# Nanobody variants against a response regulator receiver protein

The target was a response regulator receiver protein from Alphaproteobacteria, possibly a single domain of it.

Target sequence: MIASPVFPDLSALVIDESLYNSRIVRDMLMRTGIRRVQEAPDGAEGLSVLVEGRPDLIILDWDLGILTGEEVIRLVRDVGTSPAPSTPMILMMAQPRKDRVERAMRLGVNEVIAKPFSPKTLWSRLDEVINRPRPYTRAKGMLTPQPRATPQTALLA

Starting nanobody, numbered sequentially rather than by an antibody scheme: QVQLVESGGGLVQPGGSLRLSCAASGFTLSDYSLYWVRQAPGKGPEWLSHMAVNGITIKYTDSVKGRFTISRDNAKNTLYLQMNSLKPDDTAVYYCVANTLRDGPTAYWGQGTQVTVSS

This is the structural model for those sequences.
């Protein structure tokens, strides 16, 4: 019997200006068996990796410079210009108030995680985007995931 | 008490077909993400297909696209792999896997069923 990772064929992109946090998130991902993890220190480099690498999922920080987290989300979801507008996105947010979380969800992120977070919290959000994917709705040139049918265990800091 | 049992393997000629079954007991398959994995002698594991919990979002590795079909019968709590146009390179032990990350990384594996494609 093979002791193999849960998601051996997936690739992920981590966009976070903190190299320390980016490394921690990468290590959490690799413990699930995700071997191909690219890291980008800002939104511009992150979008370049999206175009060239076509990752299966993106984990990004809300608080990015050069391009803000909001700007990155909009660019990913734009059907007219994005190469992969339905790529799952998990957003890391330092001070997640209800209004900020709701805004991020309307922009088209799939899940939001409060920083700091444990591996168990990240794994739960990965379960939602990988194992329980939601269909997307297209409106005004943007793709957004449909609302969850069940109550979410999203961050409540 | 959790168990996955594969069946339906055997010897088949090139070009032939087989349907593998994976019966689950002790848990509900439709609560889990489901995979078929194979391992040929001297090779690492190859993850062939993924079915998300919704039973609709399905992916295949390139080597089996168009030839293999994953499906699930919720009433029988059973996962299937229909294999058509079999080739000698498909010779391997085939495993079904049910996994979740919800309670930490957890994967249930069957014992495997041997498929041999030979003239």
């Amino acid at each position: 019997m093979i002791a193999s990772p849960v998601f051996p064929d997936l690739s992920a992109l981590v966009i976070d200006e903190s190299l320390y946090n980016s490394r921690i998130v990468r290590d959490m991902l690799m413990r699930t068996g995700i071997r191909r993890v690219q890291e980008a220190p800002d939104g511009a480099e992150g979008l370049s990796v999206l175009v060239e690498g076509r990752p299966d999922l993106i984990i990004l920080d809300w608080d990015l410079g050069i391009l803000t987290g909001e700007e990155v989300i909009r660019l990913v979801r734009d059907v007219g210009t994005s190469p992969a507008p339905s790529t799952p996105m998990i957003l890391m947010m330092a001070q997640p108030r209800k209004d900020r979380v709701e805004r991020a969800m309307r922009l088209g992120v799939n899940e939001v995680i409060a920083k700091p977070f444990s591996p168990k919290t990240l794994w739960s959000r990965l379960d939602e985007v990988i194992n329980r994917p939601r269909p997307y709705t297209r409106a005004k040139g943007m793709l957004t995931p449909q609302p969850r049918a069940t109550p979410q265990t999203a961050l409540l800091a | 008490q959790v168990q996955l049992v594969e069946s339906g393997g055997g010897l088949v000629q090139p070009g032939g077909s087989l349907r593998l079954s994976c019966a689950a007991s002790g848990f509900t398959l439709s609560d889990y993400s489901l995979y078929w994995v194979r391992q040929a002698p001297g090779k690492g594991p190859e993850w062939l297909s993924h079915m998300a919990v919704n039973g609709i979002t399905i992916k295949y590795t390139d080597s089996v696209k168009g030839r293999f079909t994953i499906s699930r019968d919720n009433a029988k709590n059973t996962l299937y792999l229909q294999m058509n146009s079999l080739k000698p390179d498909d010779t391997a032990v085939y495993y079904c896997v049910a996994n979740t990350l919800r309670d930490g990384p957890t994967a249930y594996w069957g014992q495997g069923t041997q498929v041999t494609v030979s003239s």

All structures and changes in binding described here were computed, and none was measured.

## 1. Ala52Glu

In the starting nanobody, the initial template, Ala52 of CDR2 rested against the target's loop residue Pro133. In the presence of Ala52Glu, predicted binding appeared greatly diminished. The variant could not be placed reliably on the target. A long, charged side chain was probably a poor partner for the nonpolar proline ring.

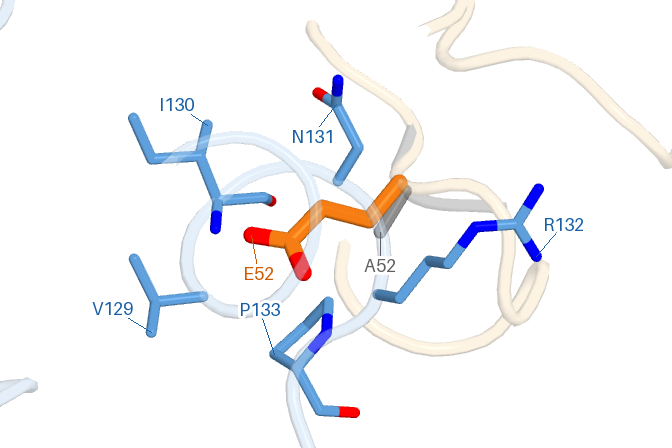
Ala52Glu laid onto the template's pose near target Asn131, Arg132 and Pro133, with the old side chain gray, the new one orange and target residues blue. In every panel, a dashed line is a polar contact in that particular model; the text follows the consensus of the predictions, so the two can differ.

## 2. Ser33Trp

Ser33 in CDR1 lay against the target's Asn131 and hydrogen-bonded to it. Judged against the template, Ser33Trp conferred diminished binding in the model. No dependable pose emerged, suggesting that the indole needed more room than this position offered.

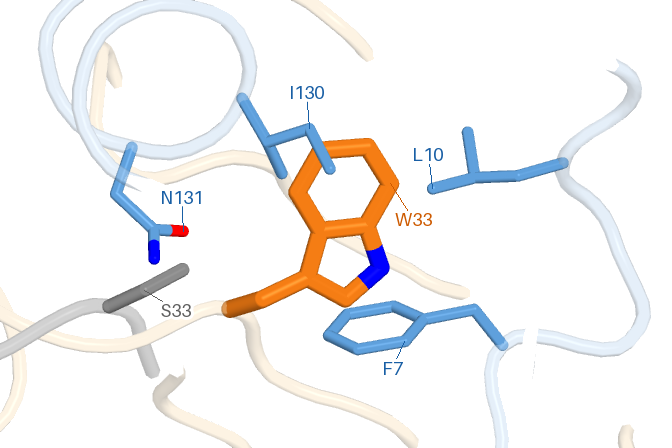
Ser33Trp with target Phe7, Leu10, Ile130 and Asn131.

## 3. Leu101Tyr

Leu101 in CDR3 contacted the target's Phe7 and its helical residues Thr32, Trp123, Leu126 and Asp127, with a backbone hydrogen bond to Asp127. When Leu101Tyr was modeled, the complex was stabilized, and this variant became the template.

Tyr101 kept the helical contacts and the backbone bond, exchanging Phe7 for Ile130. The pose shifted: the binder's Tyr35 met target Pro8, its Pro105 met Phe7, and its Asn99 hydrogen-bonded to Asn131. The flat ring may have suited this largely nonpolar patch, although the new pose could also have contributed.

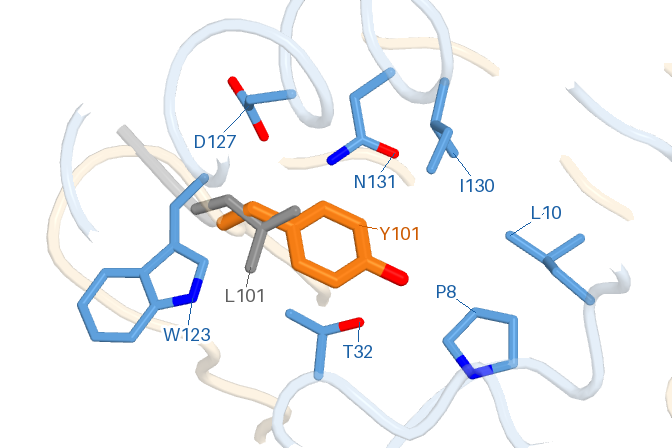
Leu101Tyr with target Thr32, Trp123, Asp127 and Ile130.

## 4. Ser33Tyr

The template's Ser33 still touched and hydrogen-bonded to target Asn131. As a result of Ser33Tyr, predicted affinity decreased sharply. The model found no convincing arrangement of the complex. Tyrosine retained a hydroxyl, but on a large ring that probably crowded the target helix.

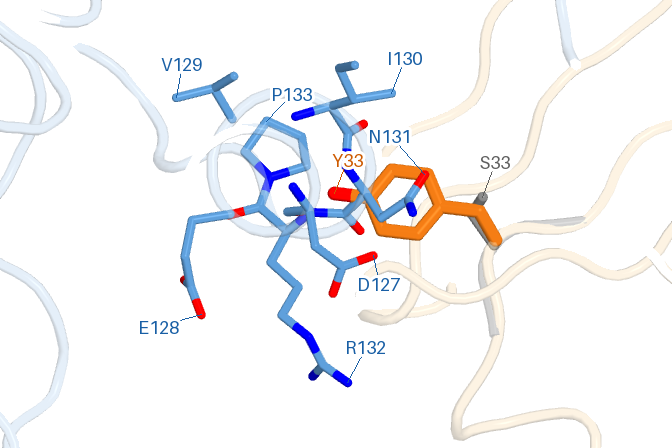
Ser33Tyr laid onto the template's pose near target Ile130, Asn131 and Arg132.

## 5. Ala52Thr + Asn99Val + Gly104Val

The binder's Ala52 contacted target Pro133. In CDR3, Asn99 touched Pro8 and hydrogen-bonded to Asn131, while Gly104 only grazed Trp123. For this variant, binding was expected to be stronger than the template's, and all three replacements were carried forward.

Thr52 stayed on Pro133, Val99 stayed on Pro8, and Val104 remained marginal to Trp123. The binder's Tyr101 gained contact with Asn131, while its Thr57 left Pro133. Compact, branched side chains may have fitted well against the prolines, but no single replacement could be credited.

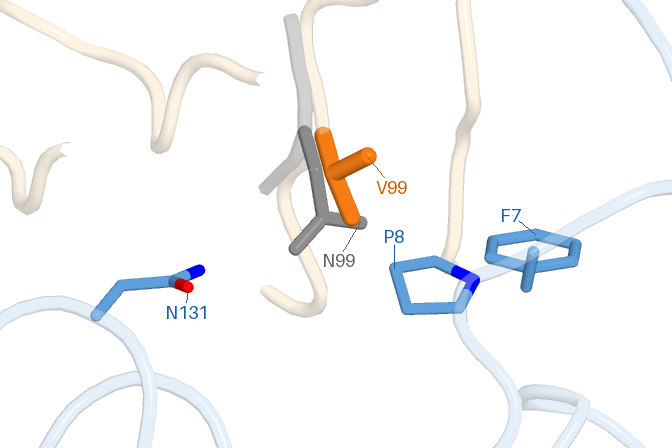
Asn99Val with target Phe7, Pro8 and Asn131.

## 6. Tyr35Phe + Val104Ala + Thr106Tyr

Tyr35 in CDR1 leaned on target Pro8, while Val104 and Thr106 in CDR3 brushed Trp123 and Phe7, respectively. With these replacements present, computed binding appeared much diminished. The pose became uncertain. The lost hydroxyl at 35, the smaller side chain at 104 and the added ring at 106 could not be assessed separately.

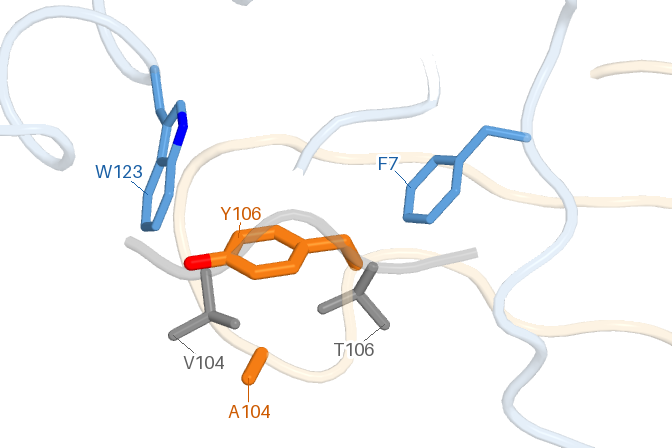
Thr106Tyr and Val104Ala laid onto the template's pose near target Phe7 and Trp123.

## 7. Thr100Phe

Thr100 in CDR3 hydrogen-bonded to the target's Asp127. Relative to the template, Thr100Phe conferred far poorer predicted binding. No reliable complex was obtained. A bulky, nonpolar ring was probably hard to accommodate beside the target's carboxylate.

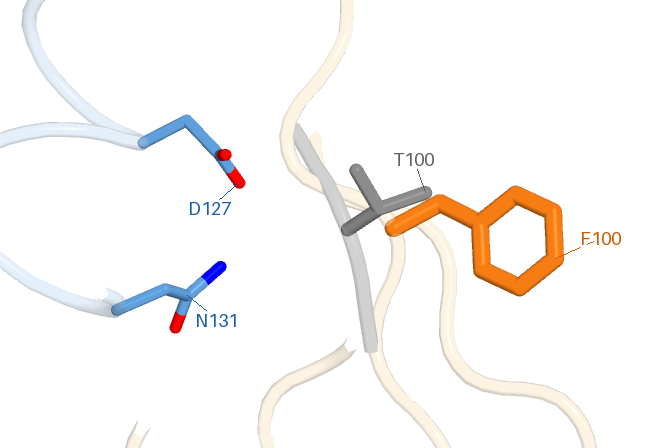
Thr100Phe laid onto the template's pose near target Asp127 and Asn131.

## 8. Tyr101Trp

The binder's Tyr101 now touched target Phe7, Thr32, Trp123, Leu126, Asp127, Ile130 and Asn131, with its backbone bonded to Asp127. When Tyr101Trp was modeled, the complex was strongly destabilized.

Yet Trp101 kept all those interactions, reached Leu10 and added a hydrogen bond to the backbone of Thr32. The contacts did not explain the loss, though the larger ring may have been a strained fit.

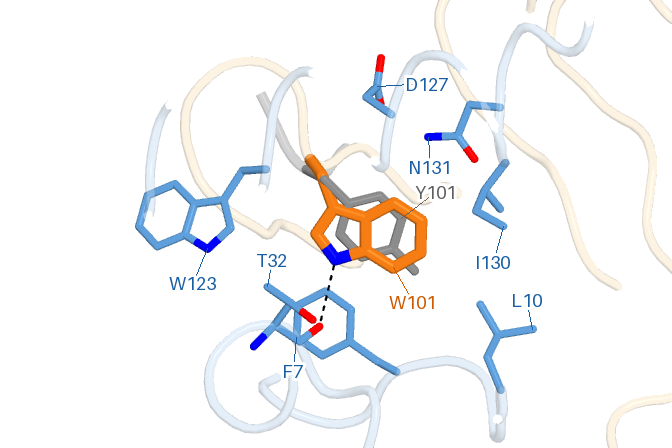
Tyr101Trp with target Phe7, Leu10, Thr32, Trp123 and Asp127.

## 9. Ser33Gly

The binder's Ser33 retained its contact and hydrogen bond with target Asn131. With Ser33Gly, predicted affinity increased, and the variant became the template.

Gly33 scarcely reached Asn131, but His50 in CDR2 now hydrogen-bonded to that residue and settled against Ile130. The binder's Thr100 lost its bond to Asp127, and its Tyr101 lost contact with Trp123 and Asn131. Removing the side chain plausibly let the target helix approach His50. Together with the aromatic variants, this suggested that space mattered more at 33 than a hydrogen bond.

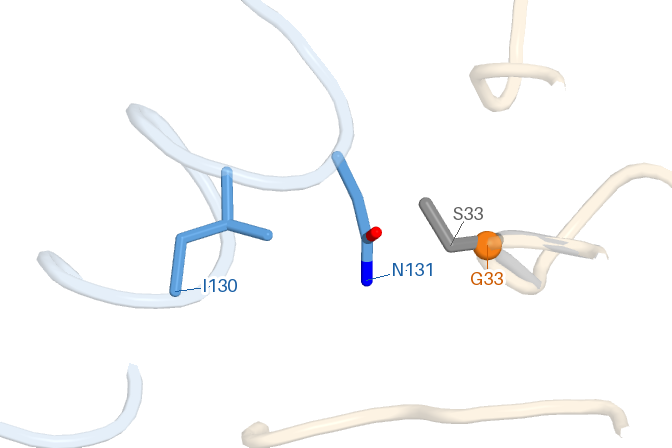
Ser33Gly with target Ile130 and Asn131.

## 10. Tyr35Met + Val53Thr + Arg102Tyr

The binder's Tyr35 contacted target Pro8. Val53 in CDR2 lay against Asn131 and Arg132, sharing a backbone-to-backbone hydrogen bond with Asn131. Arg102 in CDR3 formed salt bridges with Asp127 and Glu128, although it sat near the like-charged Arg132.

This variant was expected to bind far more weakly than the template. It had no trustworthy pose. Losing the charge that matched the acidic pair was a plausible cause, but the other replacements could equally have contributed.

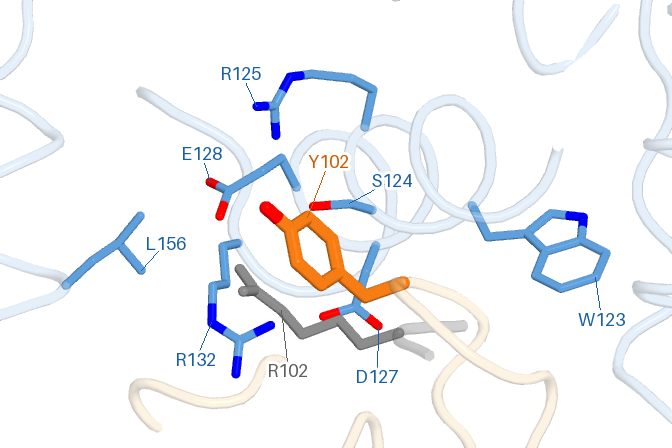
Arg102Tyr laid onto the template's pose near target Asp127, Glu128 and Arg132.

## 11. Thr52Leu + Ile58Tyr + Pro105Met

In CDR2, Thr52 contacted target Pro133, and Ile58 lightly touched Ile130 and Pro133. Pro105 in CDR3 nestled against Phe7, Thr32 and Trp123. In the presence of these replacements, modeled binding appeared severely diminished. The model could not settle on a pose. Every replacement added bulk, and one removed proline's backbone constraint, so crowding and loop flexibility were both possible causes.

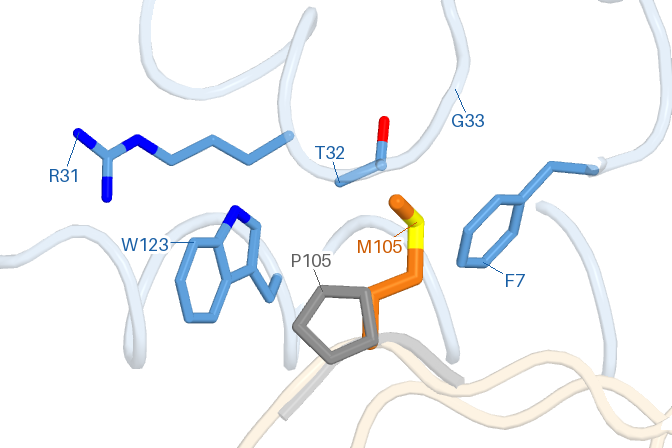
Pro105Met laid onto the template's pose near target Phe7, Thr32 and Trp123.

## 12. Tyr101Ile

The template's Tyr101 contacted target Phe7, Thr32, Leu126, Asp127 and Ile130, and kept its backbone bond to Asp127. Judged against the template, Tyr101Ile conferred much weaker computed binding.

Ile101 preserved these interactions except the one with Thr32, and the binder's His50 lost its hydrogen bond to Asn131. With leucine and tryptophan also less favored, the site seemed to select for tyrosine's size and shape over general hydrophobicity.

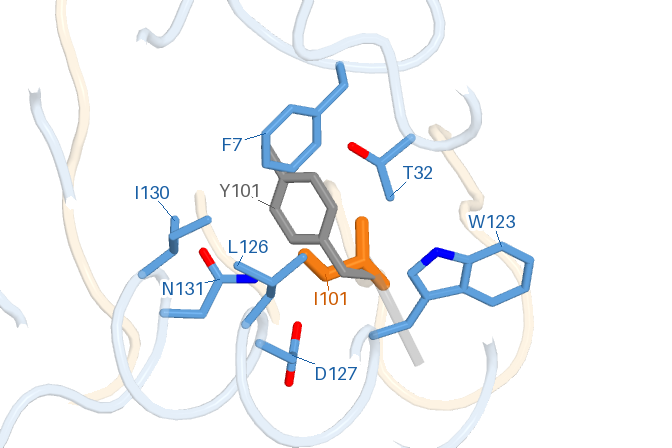
Tyr101Ile with target Phe7, Thr32, Leu126, Asp127 and Ile130.

## 13. Val99Tyr + Tyr101Asn + Asp103Gln

Within CDR3, Val99 lay against target Phe7 and Pro8, its backbone hydrogen-bonded to Asn131. Tyr101 occupied the patch around Thr32, Leu126 and Ile130, and Asp103 formed a salt bridge with Lys120. When these replacements were modeled, the complex was greatly destabilized. No credible pose remained. Added bulk at 99, a small polar residue at 101 and the lost charge at 103 were all possible causes.

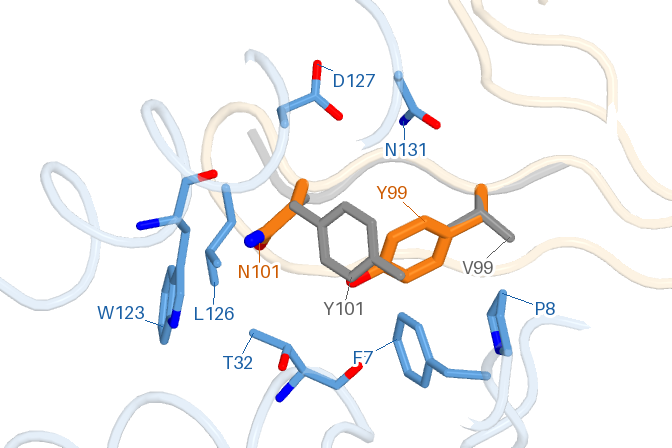
Tyr101Asn and Val99Tyr laid onto the template's pose near target Phe7, Pro8, Thr32 and Leu126.

## 14. Gly33Ser + Tyr35Glu + Tyr101Arg

The binder's Gly33 just reached target Asn131, Tyr35 contacted Pro8, and Tyr101 spanned the patch from Phe7 to Ile130. As a result of these replacements, predicted affinity fell steeply. The binder's placement was unresolved. Serine had been compatible with a pose in earlier templates, so charges at the two largely nonpolar contacts were the likelier cause, though neither was isolated.

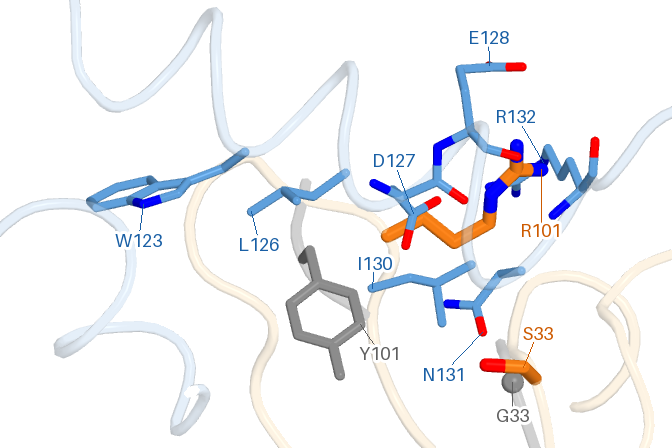
Tyr101Arg and Gly33Ser laid onto the template's pose near target Leu126, Asp127, Ile130 and Asn131.

## 15. Pro105Ala

Pro105 in CDR3 sat against target Phe7, Thr32 and Trp123. For the Pro105Ala variant, binding was expected to be much weaker than the template's. No well-defined complex was found. Proline probably both supplied a ring to meet the target's aromatic residues and held CDR3 in shape.

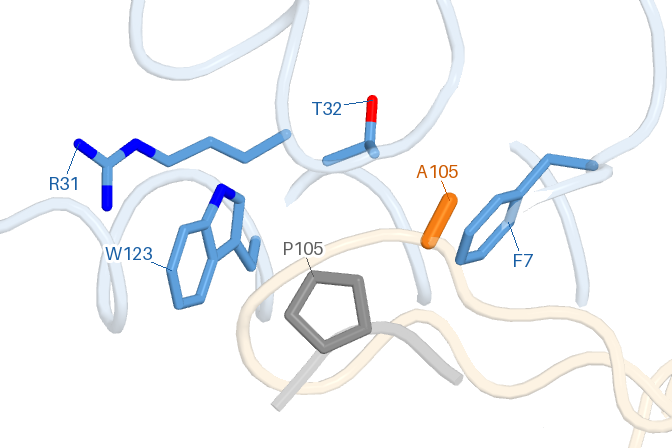
Pro105Ala laid onto the template's pose near target Phe7, Thr32 and Trp123.

## 16. Val99Ala

Val99 in CDR3 contacted target Phe7 and Pro8 and made a backbone hydrogen bond to Asn131. In the presence of Val99Ala, predicted binding appeared greatly diminished.

Ala99 lost those interactions and only skimmed Asn131. The pose shifted, breaking the salt bridge from the binder's Asp103 to Lys120 and the hydrogen bond from its framework Trp109 to the Val6 backbone. Valine's branches probably helped seat the target's N-terminal loop.

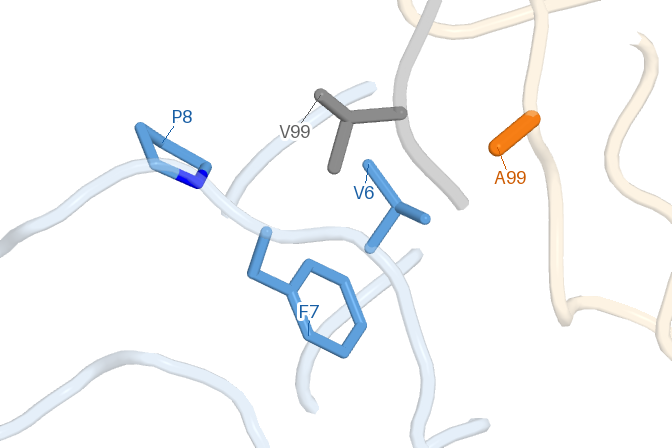
Val99Ala with target Val6, Phe7 and Pro8.

## What the predictions favored

The best design was variant 9, carrying Ser33Gly + Ala52Thr + Asn99Val + Leu101Tyr + Gly104Val. It was predicted to bind far better than the starting nanobody, with a confidently modeled interface.

Final sequence: QVQLVESGGGLVQPGGSLRLSCAASGFTLSDYGLYWVRQAPGKGPEWLSHMTVNGITIKYTDSVKGRFTISRDNAKNTLYLQMNSLKPDDTAVYYCVAVTYRDVPTAYWGQGTQVTVSS

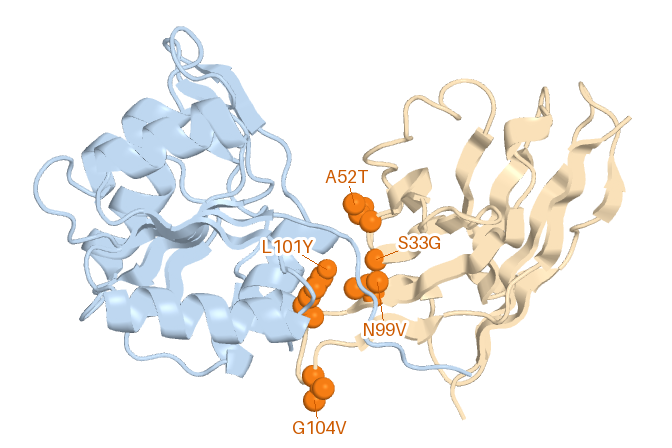
The whole final complex, with the target pale blue, the binder pale orange and side chains differing from the start as orange spheres.

The predictions favored closely fitted side chains in CDR3: tyrosine at 101 against target Thr32, Leu126 and Ile130, valine at 99 against Phe7 and Pro8, and proline at 105 against Phe7 and Trp123. They also favored glycine at 33, apparently making room for the binder's His50 to engage target Ile130 and Asn131.

Other features were retained with less direct evidence. The binder's Arg102 paired with target Asp127 and Glu128, and its Asp103 with Lys120. Its compact Thr52 met Pro133, Tyr35 met Pro8, and framework Trp47 and Trp109 lay along the target's N-terminal loop. Backbone hydrogen bonds tied binder positions 31, 53, 101 and 107 to target Arg132, Asn131, Asp127 and Ser4, respectively.

The predictions disfavored large rings at binder positions 33 and 100, glutamate at 52, alanine at 99 or 105, and aliphatic residues or tryptophan at 101. Fit appeared to matter more to this target than added contact.